A protein surface that mixes oily, polar and charged groups poses a double problem: a binder must cover the nonpolar parts while replacing the water it strips from the rest. The target here, an antirestriction protein, presents such a surface, built mostly from helices, and the binder is a nanobody.

Target sequence: MKQTFGQVFNTHPLLETHFYNMADRVSGGDYKGGSWNDSEPSEGVLYAKLNSPQEKIKATNPAAYVETEVSTDAFSIVVNLYFWSDLSFQLTGELKELAIKRFHALRDWAVNEHPDAGDIYQLTD

Starting nanobody: QVQLVESGGGLVQAGDSLRLSCAASGRTSRIYVVAWFRQAPGKEREFVAAIRWSRGNTYYADSVRGRFTISKDNAKNTVNLRMNSLKSEDTAIYYCAASVMFPGGRLGREGAYHYWGQGTQVTVSS

Predicted complex (target, then binder):
């Protein structure tokens, strides 16, 4: 059974705050808010997609010294990947397993199919 | 999933060198980091060294820096720990661990690792 971001945040409300904090951290403060909607570009590939007047947003991978401006959709995907990765280290049980599953499904699709695959790869390597 | 098997442990004299190997199998393309941890009797498991799977960056605990070298053999999907100038304090069970998720700054924490080997005993006598 697939769980949307709405369903996850209804069940675990503190995760929603954590998600938005992750968006801020990934952008180094360049993220200025917006609405996030569920997106399923391929079966089993789910992410929260940012709807924002910003067309481009800075995204960072401090561990690899990567900082680049990307499309808002690529930024959304990177935030989702950091969110699931962080949860996989902090949580246990079903939610940990969900985080691992969501991370790999999204990243495998994104680095092979997304128009900004190269940026997404570098930002999450 | 990912399976890890350690080898190369044994009994050696202080000052000797020893090489541990960690063979990775399964979904190894998902590995981000491989690390060595060790646990002496009555102590908590502690970080020894880590290597980033794709980029090859290495990280070491202060107690082993300059004496131990972690490296990866891409052809064999193995990670090696070469331990030089061994001391009695290095006696422990050495564990190989792999993270399949982006760990950030958590490389030294055992909670950052999703798969673990069975361990291999290293004993350093004086």
């Amino acid at each position: 059974m697939k769980q949307t971001f709405g369903q996850v945040f209804n069940t675990h409300p503190l995760l929603e705050t954590h998600f938005y904090n992750m968006a801020d951290r990934v952008s180094g403060g360049d993220y200025k808010g917006g609405s996030w909607n569920d997106s399923e570009p391929s079966e089993g590939v789910l992410y929260a997609k940012l709807n924002s007047p910003q067309e481009k947003i800075k995204a960072t991978n401090p561990a690899a010294y990567v900082e680049t401006e990307v499309s808002t959709d690529a930024f959304s995907i990177v935030v989702n990947l950091y969110f699931w990765s962080d949860l996989s280290f902090q949580l246990t049980g079903e939610l940990k397993e969900l985080a691992i599953k969501r991370f790999h499904a999204l990243r495998d699709w994104a680095v092979n199919e997304h128009p900004d695959a190269g940026d997404i790869y570098q930002l999450t390597d | 999933q990912v399976q890890l098997v350690e080898s190369g442990g044994g009994l050696v004299q202080a000052g000797d060198s020893l090489r541990l190997s960690c063979a990775a199998s399964g979904r190894t393309s998902r590995i981000y980091v491989v690390a060595w941890f060790r646990q002496a009797p009555g102590k908590e498991r502690e970080f020894v060294a880590a290597i980033r799977w794709s980029r090859g960056n290495t990280y070491y605990a202060d107690s082993v820096r300059g004496r131990f070298t972690i490296s990866k053999d891409n052809a064999k999907n193995t990670v090696n720990l070469r331990m030089n100038s061994l001391k009695s304090e290095d006696t422990a069970i050495y564990y190989c661990a792999a993270s399949v998720m982006f760990p950030g700054g958590r490389l030294g924490r055992e909670g950052a690792y999703h798969y673990w080997g069975q361990g291999t005993q290293v004993t350093v006598s004086s």

Nanobody residues are numbered sequentially along the chain, not by an antibody scheme. All structures and binding changes described here are computed predictions, not experimental observations. Each round mutates the parent sequence, meaning the best design so far. At the outset, the nanobody has no reliably predicted position on the target.

The first round makes R30S in CDR1, the first binding loop, and is predicted to weaken the nanobody's hold. Neither version settles into a dependable pose, so the cost of shortening the arginine cannot be traced to a contact. The parent sequence stays.

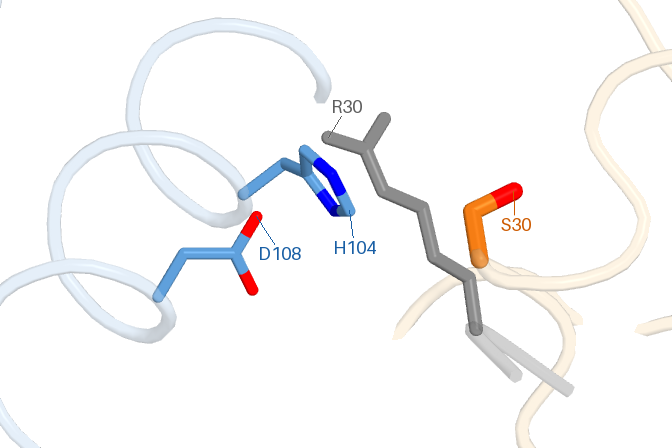
R30S near target H104 and D108, with the old side chain gray, the new one orange and target residues blue. In every panel, a dashed line is a polar contact in that particular model; some don't hold up in repeat predictions, and the text doesn't count them.

V100N, applied to CDR3, yields a looser predicted binder. A branched hydrocarbon becomes a polar amide, but with both complexes uncertain, no contact explains the loss. Valine is retained.

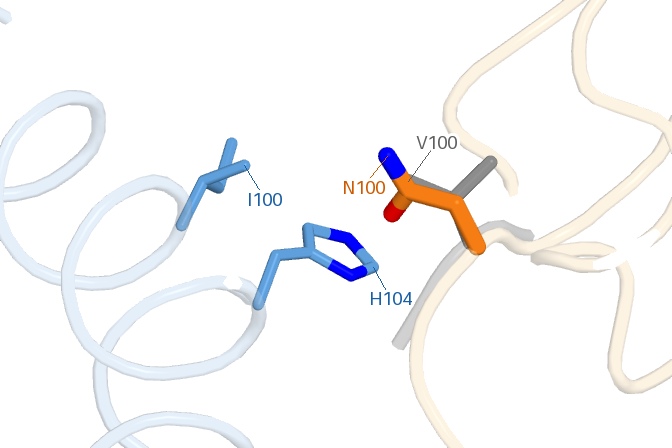
V100N near target I100 and H104.

With Y32F in CDR1, predicted binding rises, and a well-defined complex appears. The new phenylalanine rests against target F103, R107 and D125. Only a hydroxyl has been removed, which suggests that this spot accepts an aromatic ring but poorly accommodates a polar tip. Y32F enters the parent sequence.

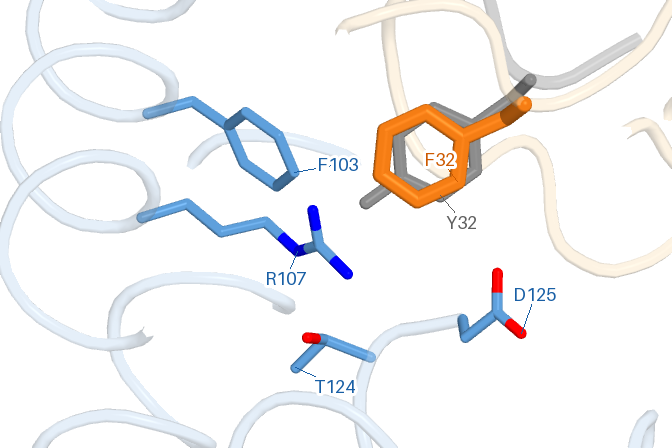
Y32F beside target F103, R107, T124 and D125.

F32W makes the nanobody stick far less tightly in the model. The pose in which F32 meets target F103, R107 and D125 is no longer dependable. Tryptophan and tyrosine are both larger than phenylalanine and both carry a polar group, so either size or polarity could be the obstacle. F32 stays.

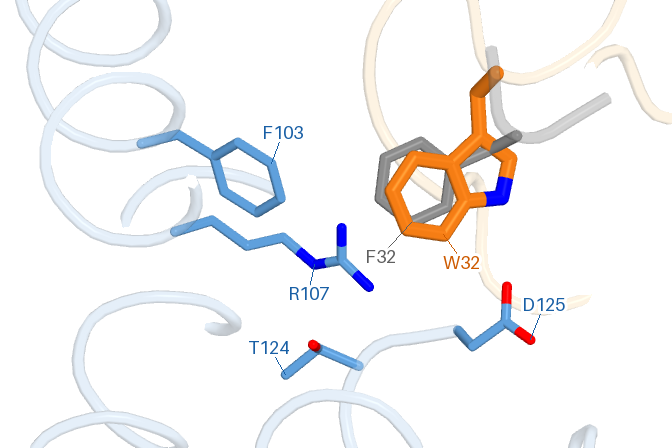
F32W beside target F103, R107, T124 and D125.

R30S+R55Y, spanning CDR1 and CDR2, gives a much looser predicted binder. In the parent sequence, R30 lies against target H104 and forms a salt bridge with D108. R55 touches target A64, hydrogen-bonds to the side chain and backbone of Q122, and pairs with D125. Removing both positive charges plausibly undermines the pose, which becomes uncertain, but the blame cannot be divided. The pair is discarded.

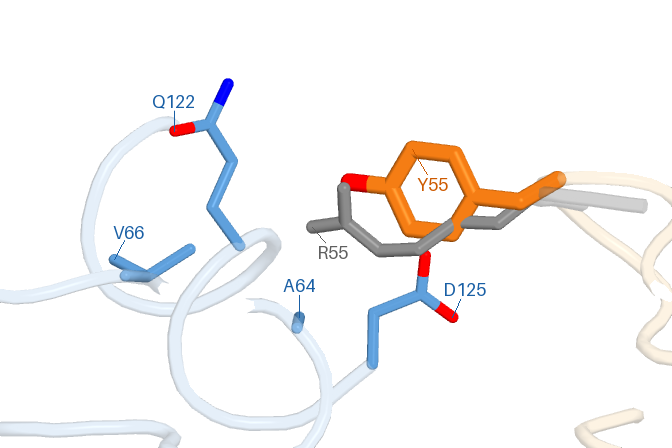
R55Y, one of the two mutations, near target A64, V66, Q122 and D125.

With P103F in CDR3, computed binding stays about level. The proline only grazes target F89, whereas the phenylalanine presses against it. Meanwhile, nanobody R106 loses both its salt bridge to target D86 and its own contact with F89. Gain and loss may cancel, and the parent sequence is unchanged.

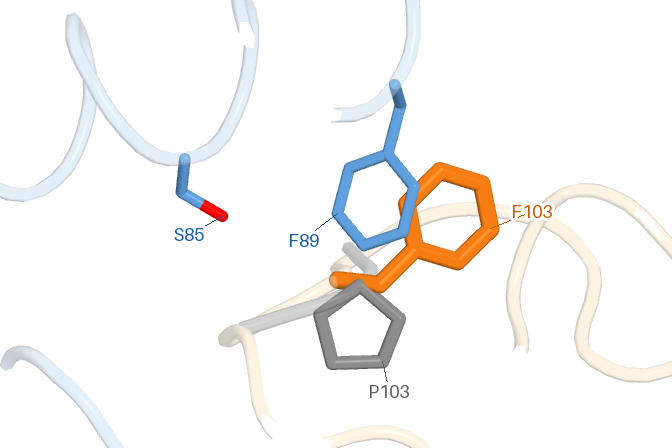
P103F near target S85 and F89.

Put simply, R30H is predicted to make the nanobody stick more tightly. Histidine keeps the contact with target H104 and replaces the salt bridge to D108 with a hydrogen bond. A compact ring may cost less to immobilize than a flexible arginine, although the contacts alone do not explain the gain. H30 is carried forward.

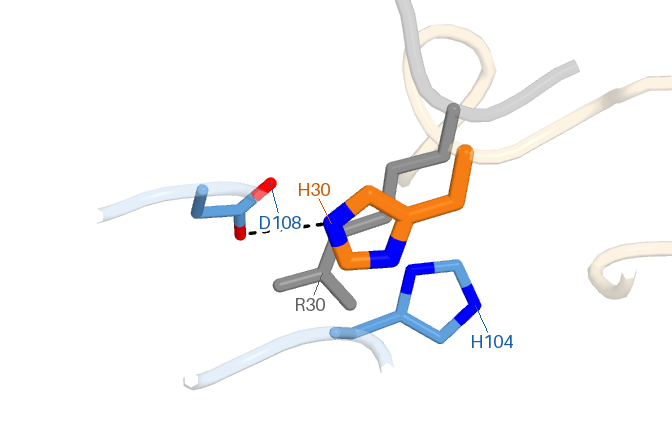
R30H beside target H104 and D108.

G111N, applied to CDR3, yields a binder predicted to match the parent sequence. Glycine and asparagine alike merely brush target F89, so the added amide seems to find no partner. It is not adopted.

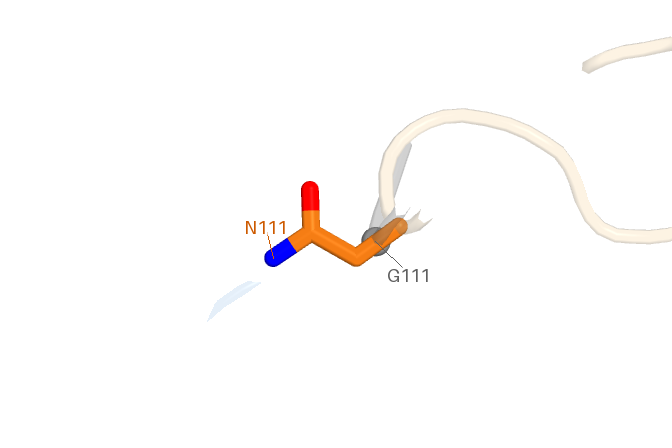
G111N, with no target residue close enough to be drawn.

With H30T+H114W in place, predicted binding falls sharply and the pose becomes unreliable. The pair replaces the CDR1 histidine that engages target H104 and D108 and the CDR3 histidine that lies on target F89. Threonine may reach too short a distance, or tryptophan may crowd its neighbors; this round cannot tell which. Both histidines remain.

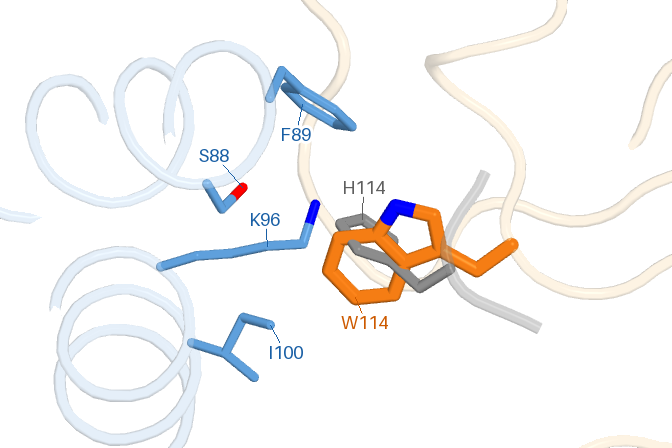
H114W, one of the two mutations, near target S88, F89, K96 and I100.

G111P leaves the modelled grip much as before. Proline, like glycine, has only a glancing encounter with target F89. Tolerance of such different backbone preferences suggests that little depends on this position. Glycine is kept.

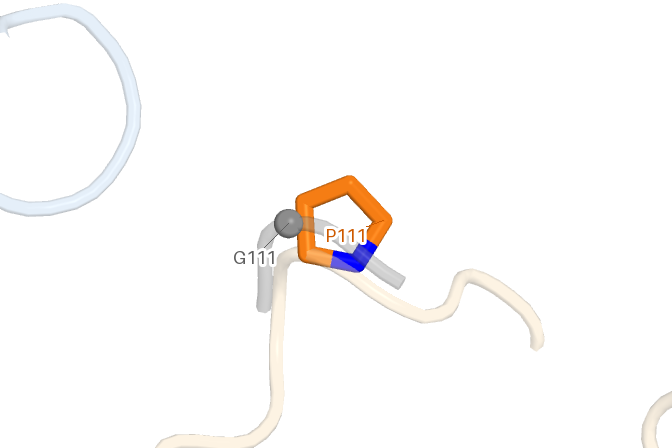
G111P, with no target residue near enough to appear.

F102T+G104L, both in CDR3, produces a far tighter predicted binder. F102 lies against target Y82 and D125, with a backbone hydrogen bond to S85. Threonine keeps the Y82 contact and that bond, touches target F103 and T124, and adds a hydrogen bond to the T124 backbone. Leucine covers target Y82, S85 and D86, where glycine made no lasting contact.

Elsewhere, nanobody H30 gains a hydrogen bond to target H104 and F32 gains contact with D125, while R106 lets go of target D86 and F89. A small polar side chain next to a larger nonpolar one appears to fit this stretch better, though neither can be credited alone. Both join the parent sequence.

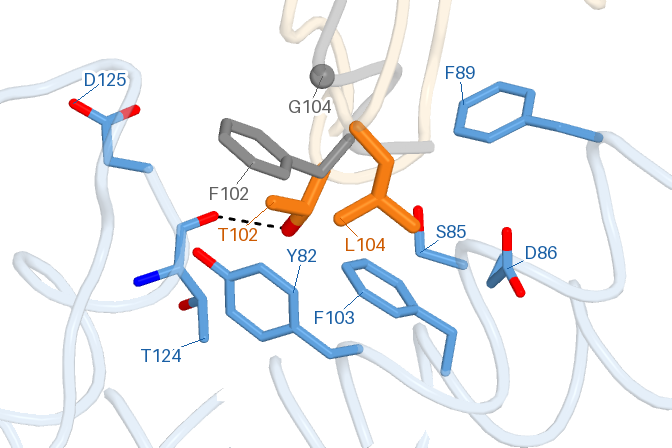
F102T+G104L among target Y82, S85, D86, F89, F103, T124 and D125.

With M101F+L104G in CDR3, computed binding drops steeply, and the complex is no longer well defined. M101 is enclosed by target W84, S85, S88, F89, I100 and F103, a space that may not admit a rigid ring. Glycine also gives up the leucine's coverage of target Y82, S85 and D86. Either change could be responsible, and neither is kept.

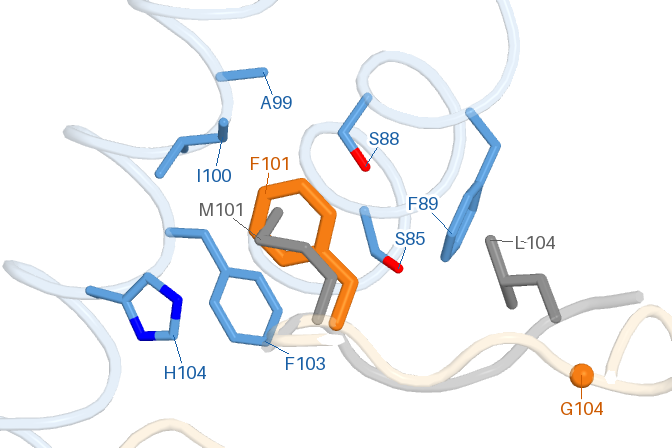
M101F+L104G, with target S85, S88, F89, A99, I100, F103 and H104.

M101A+A112M, again in CDR3, is predicted to tighten the nanobody's hold. Alanine retains contact with only target S85, F89 and F103, while methionine at 112 turns a passing touch of F89 into a solid one. Nanobody V100 now meets target I100 and H114 meets S88, although H30 loses its hydrogen bonds to target H104 and D108. Less bulk at 101 may let the loop sit closer, or the new methionine may supply the gain. The two are carried forward together.

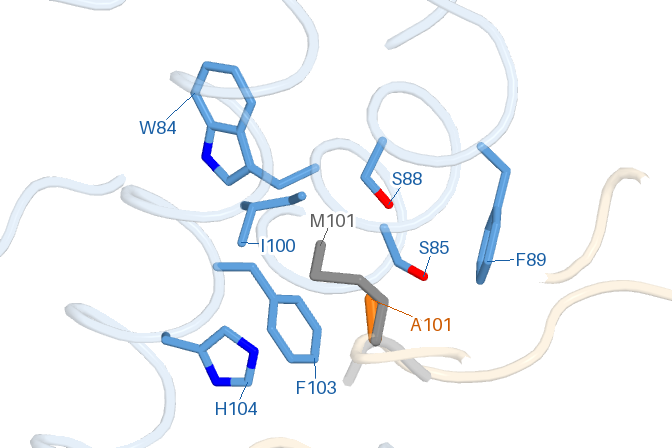
M101A, one of the two mutations, among target W84, S85, S88, F89, I100, F103 and H104.

H30I, applied to CDR1, yields an equivalent binder in the model. Both side chains lean on target H104, so in this background nonpolar contact appears sufficient. Farther away, the nanobody's H114 backbone bonds to target K96, Y115 engages target E97 and I100, and A101 leaves target F89, with no net benefit. Histidine stays.

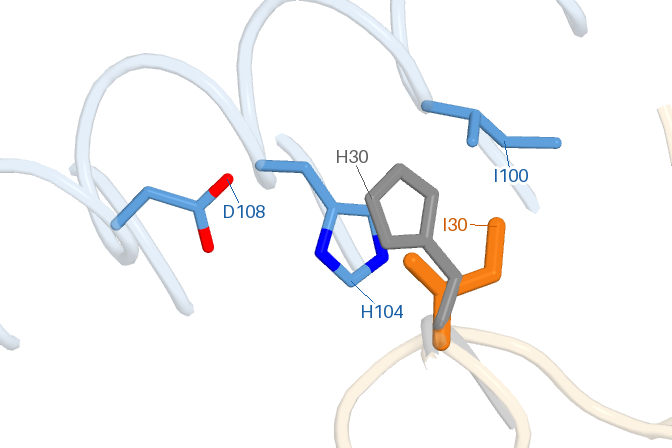
H30I near target I100, H104 and D108.

With R55Y alone in CDR2, predicted binding falls. Arginine hydrogen-bonds to target Q122 and forms a salt bridge with D125, whereas tyrosine only skims target Y121 and D125. A neutral ring cannot reproduce the charge pairing, which probably accounts for the loss and may have contributed to the earlier result with R30S+R55Y. R55 is retained.

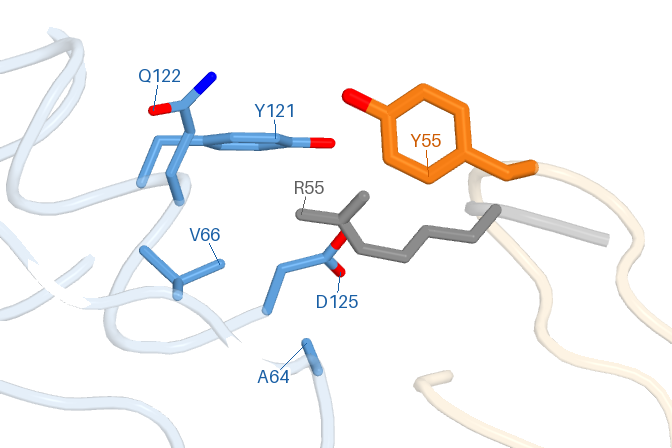
R55Y near target A64, V66, Y121, Q122 and D125.

P103F, tried on the present parent sequence, makes the nanobody stick less tightly in the prediction. This time the ring misses target F89, which proline grazes, and only brushes target A63. New hydrogen bonds from nanobody H114 and Y115 to target K96 and E97 do not compensate. The intervening CDR3 mutations may have changed where the ring can go, so a once neutral substitution now has a cost. Proline remains.

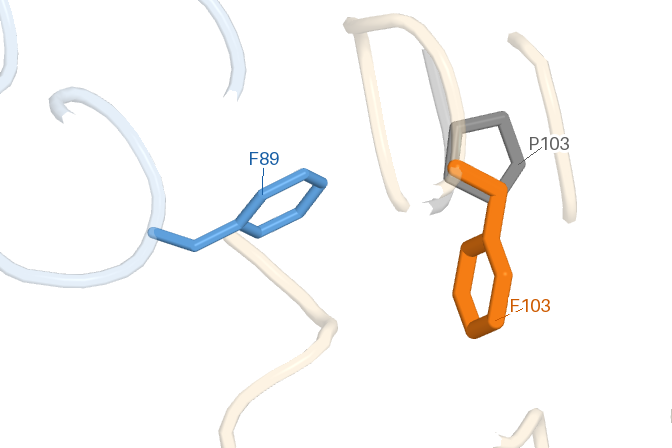
P103F with target F89.

R52I+H114P, in CDR2 and CDR3, yields a far looser predicted binder with no trustworthy pose. R52 makes only marginal contact with target A63 and D125, but H114 hydrogen-bonds to target S88 and rests on S88 and F89. Proline cannot supply that bond and constrains the backbone, making it a plausible culprit, though the lost arginine may also matter. The pair is dropped.

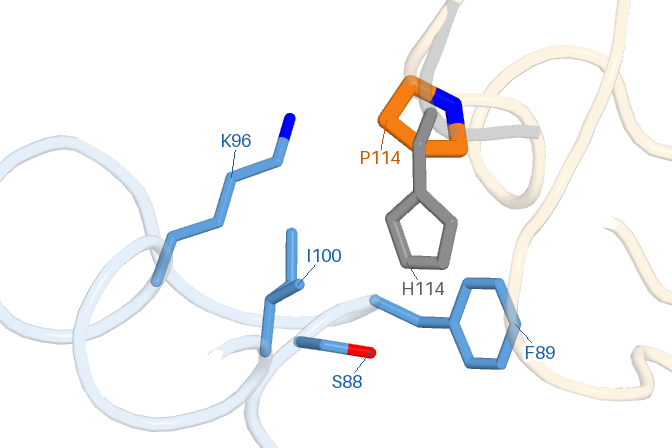
H114P laid onto the parent sequence's pose, near target S88, F89, K96 and I100.

With G111Y+Y113D in CDR3, expected binding falls heavily and the pose again becomes uncertain. Both original residues are at the fringe of target F89, so lost contacts explain little. Tyrosine may be too bulky at 111, or Y113 may support the loop's shape in a way aspartate cannot. Neither mutation is adopted.

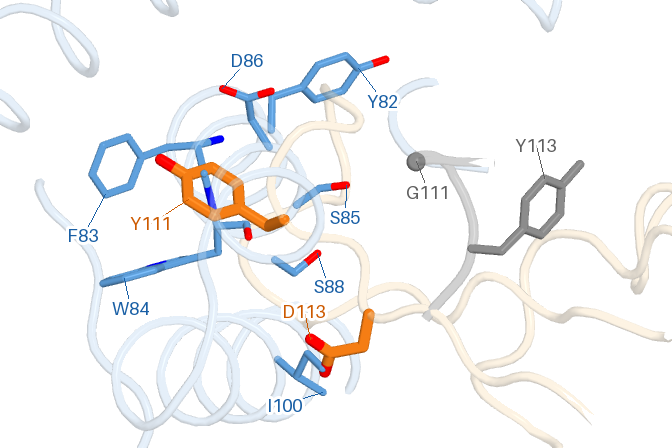
G111Y+Y113D laid onto the parent sequence's pose, with target Y82, F83, W84, S85, D86, S88 and I100.

The best design overall carries R30H+Y32F+M101A+F102T+G104L+A112M. It has a confidently modelled interface and is predicted to bind far better than the starting nanobody.

Final nanobody: QVQLVESGGGLVQAGDSLRLSCAASGRTSHIFVVAWFRQAPGKEREFVAAIRWSRGNTYYADSVRGRFTISKDNAKNTVNLRMNSLKSEDTAIYYCAASVATPLGRLGREGMYHYWGQGTQVTVSS

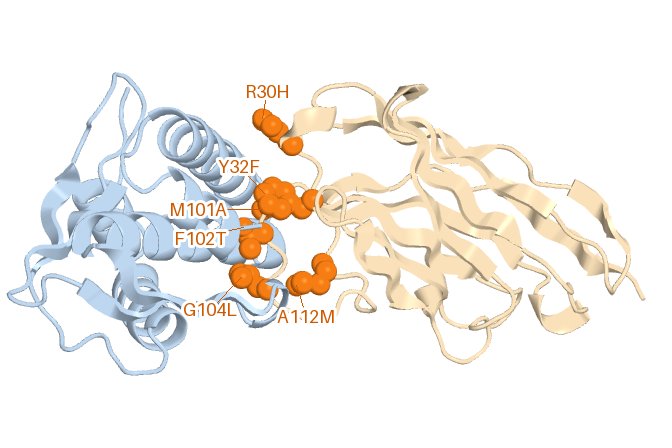
The final complex, with the target pale blue, the nanobody pale orange and the side chains that differ from the start as orange spheres.

For this target, the predictions favor a CDR3 that fits closely against the helical face. Small A101 sits by target S85, F89 and F103, while T102 hydrogen-bonds to target S85 and T124. Nonpolar L104 covers target Y82, S85 and D86, and its backbone bonds to R25. V100 meets target I100, with a backbone bond to H104. Nanobody S99, M112 and H114 gather around target F89, and H114 also bonds to S88. The choices at 102 and 104, and at 101 and 112, are supported as pairs.

In the other loops, the predictions favor phenylalanine at 32 against target F103, R107 and D125, and histidine or isoleucine at 30 against target H104. Target D125 is served by polar partners, a hydrogen bond from S54 and a salt bridge from R55, which also bonds to target Q122.

The predictions argue against tyrosine or tryptophan at 32, serine at 30, asparagine at 100, tyrosine at 55 and, in the final loop, phenylalanine at 103. Replacing H114, or introducing a ring at 101, deserves caution, although each fared badly only alongside another mutation. Position 111 tolerates asparagine or proline without benefit. Overall, the modelled site prefers closely fitted side chains with well-placed polar partners, and extra bulk alone is no dependable route to a better design.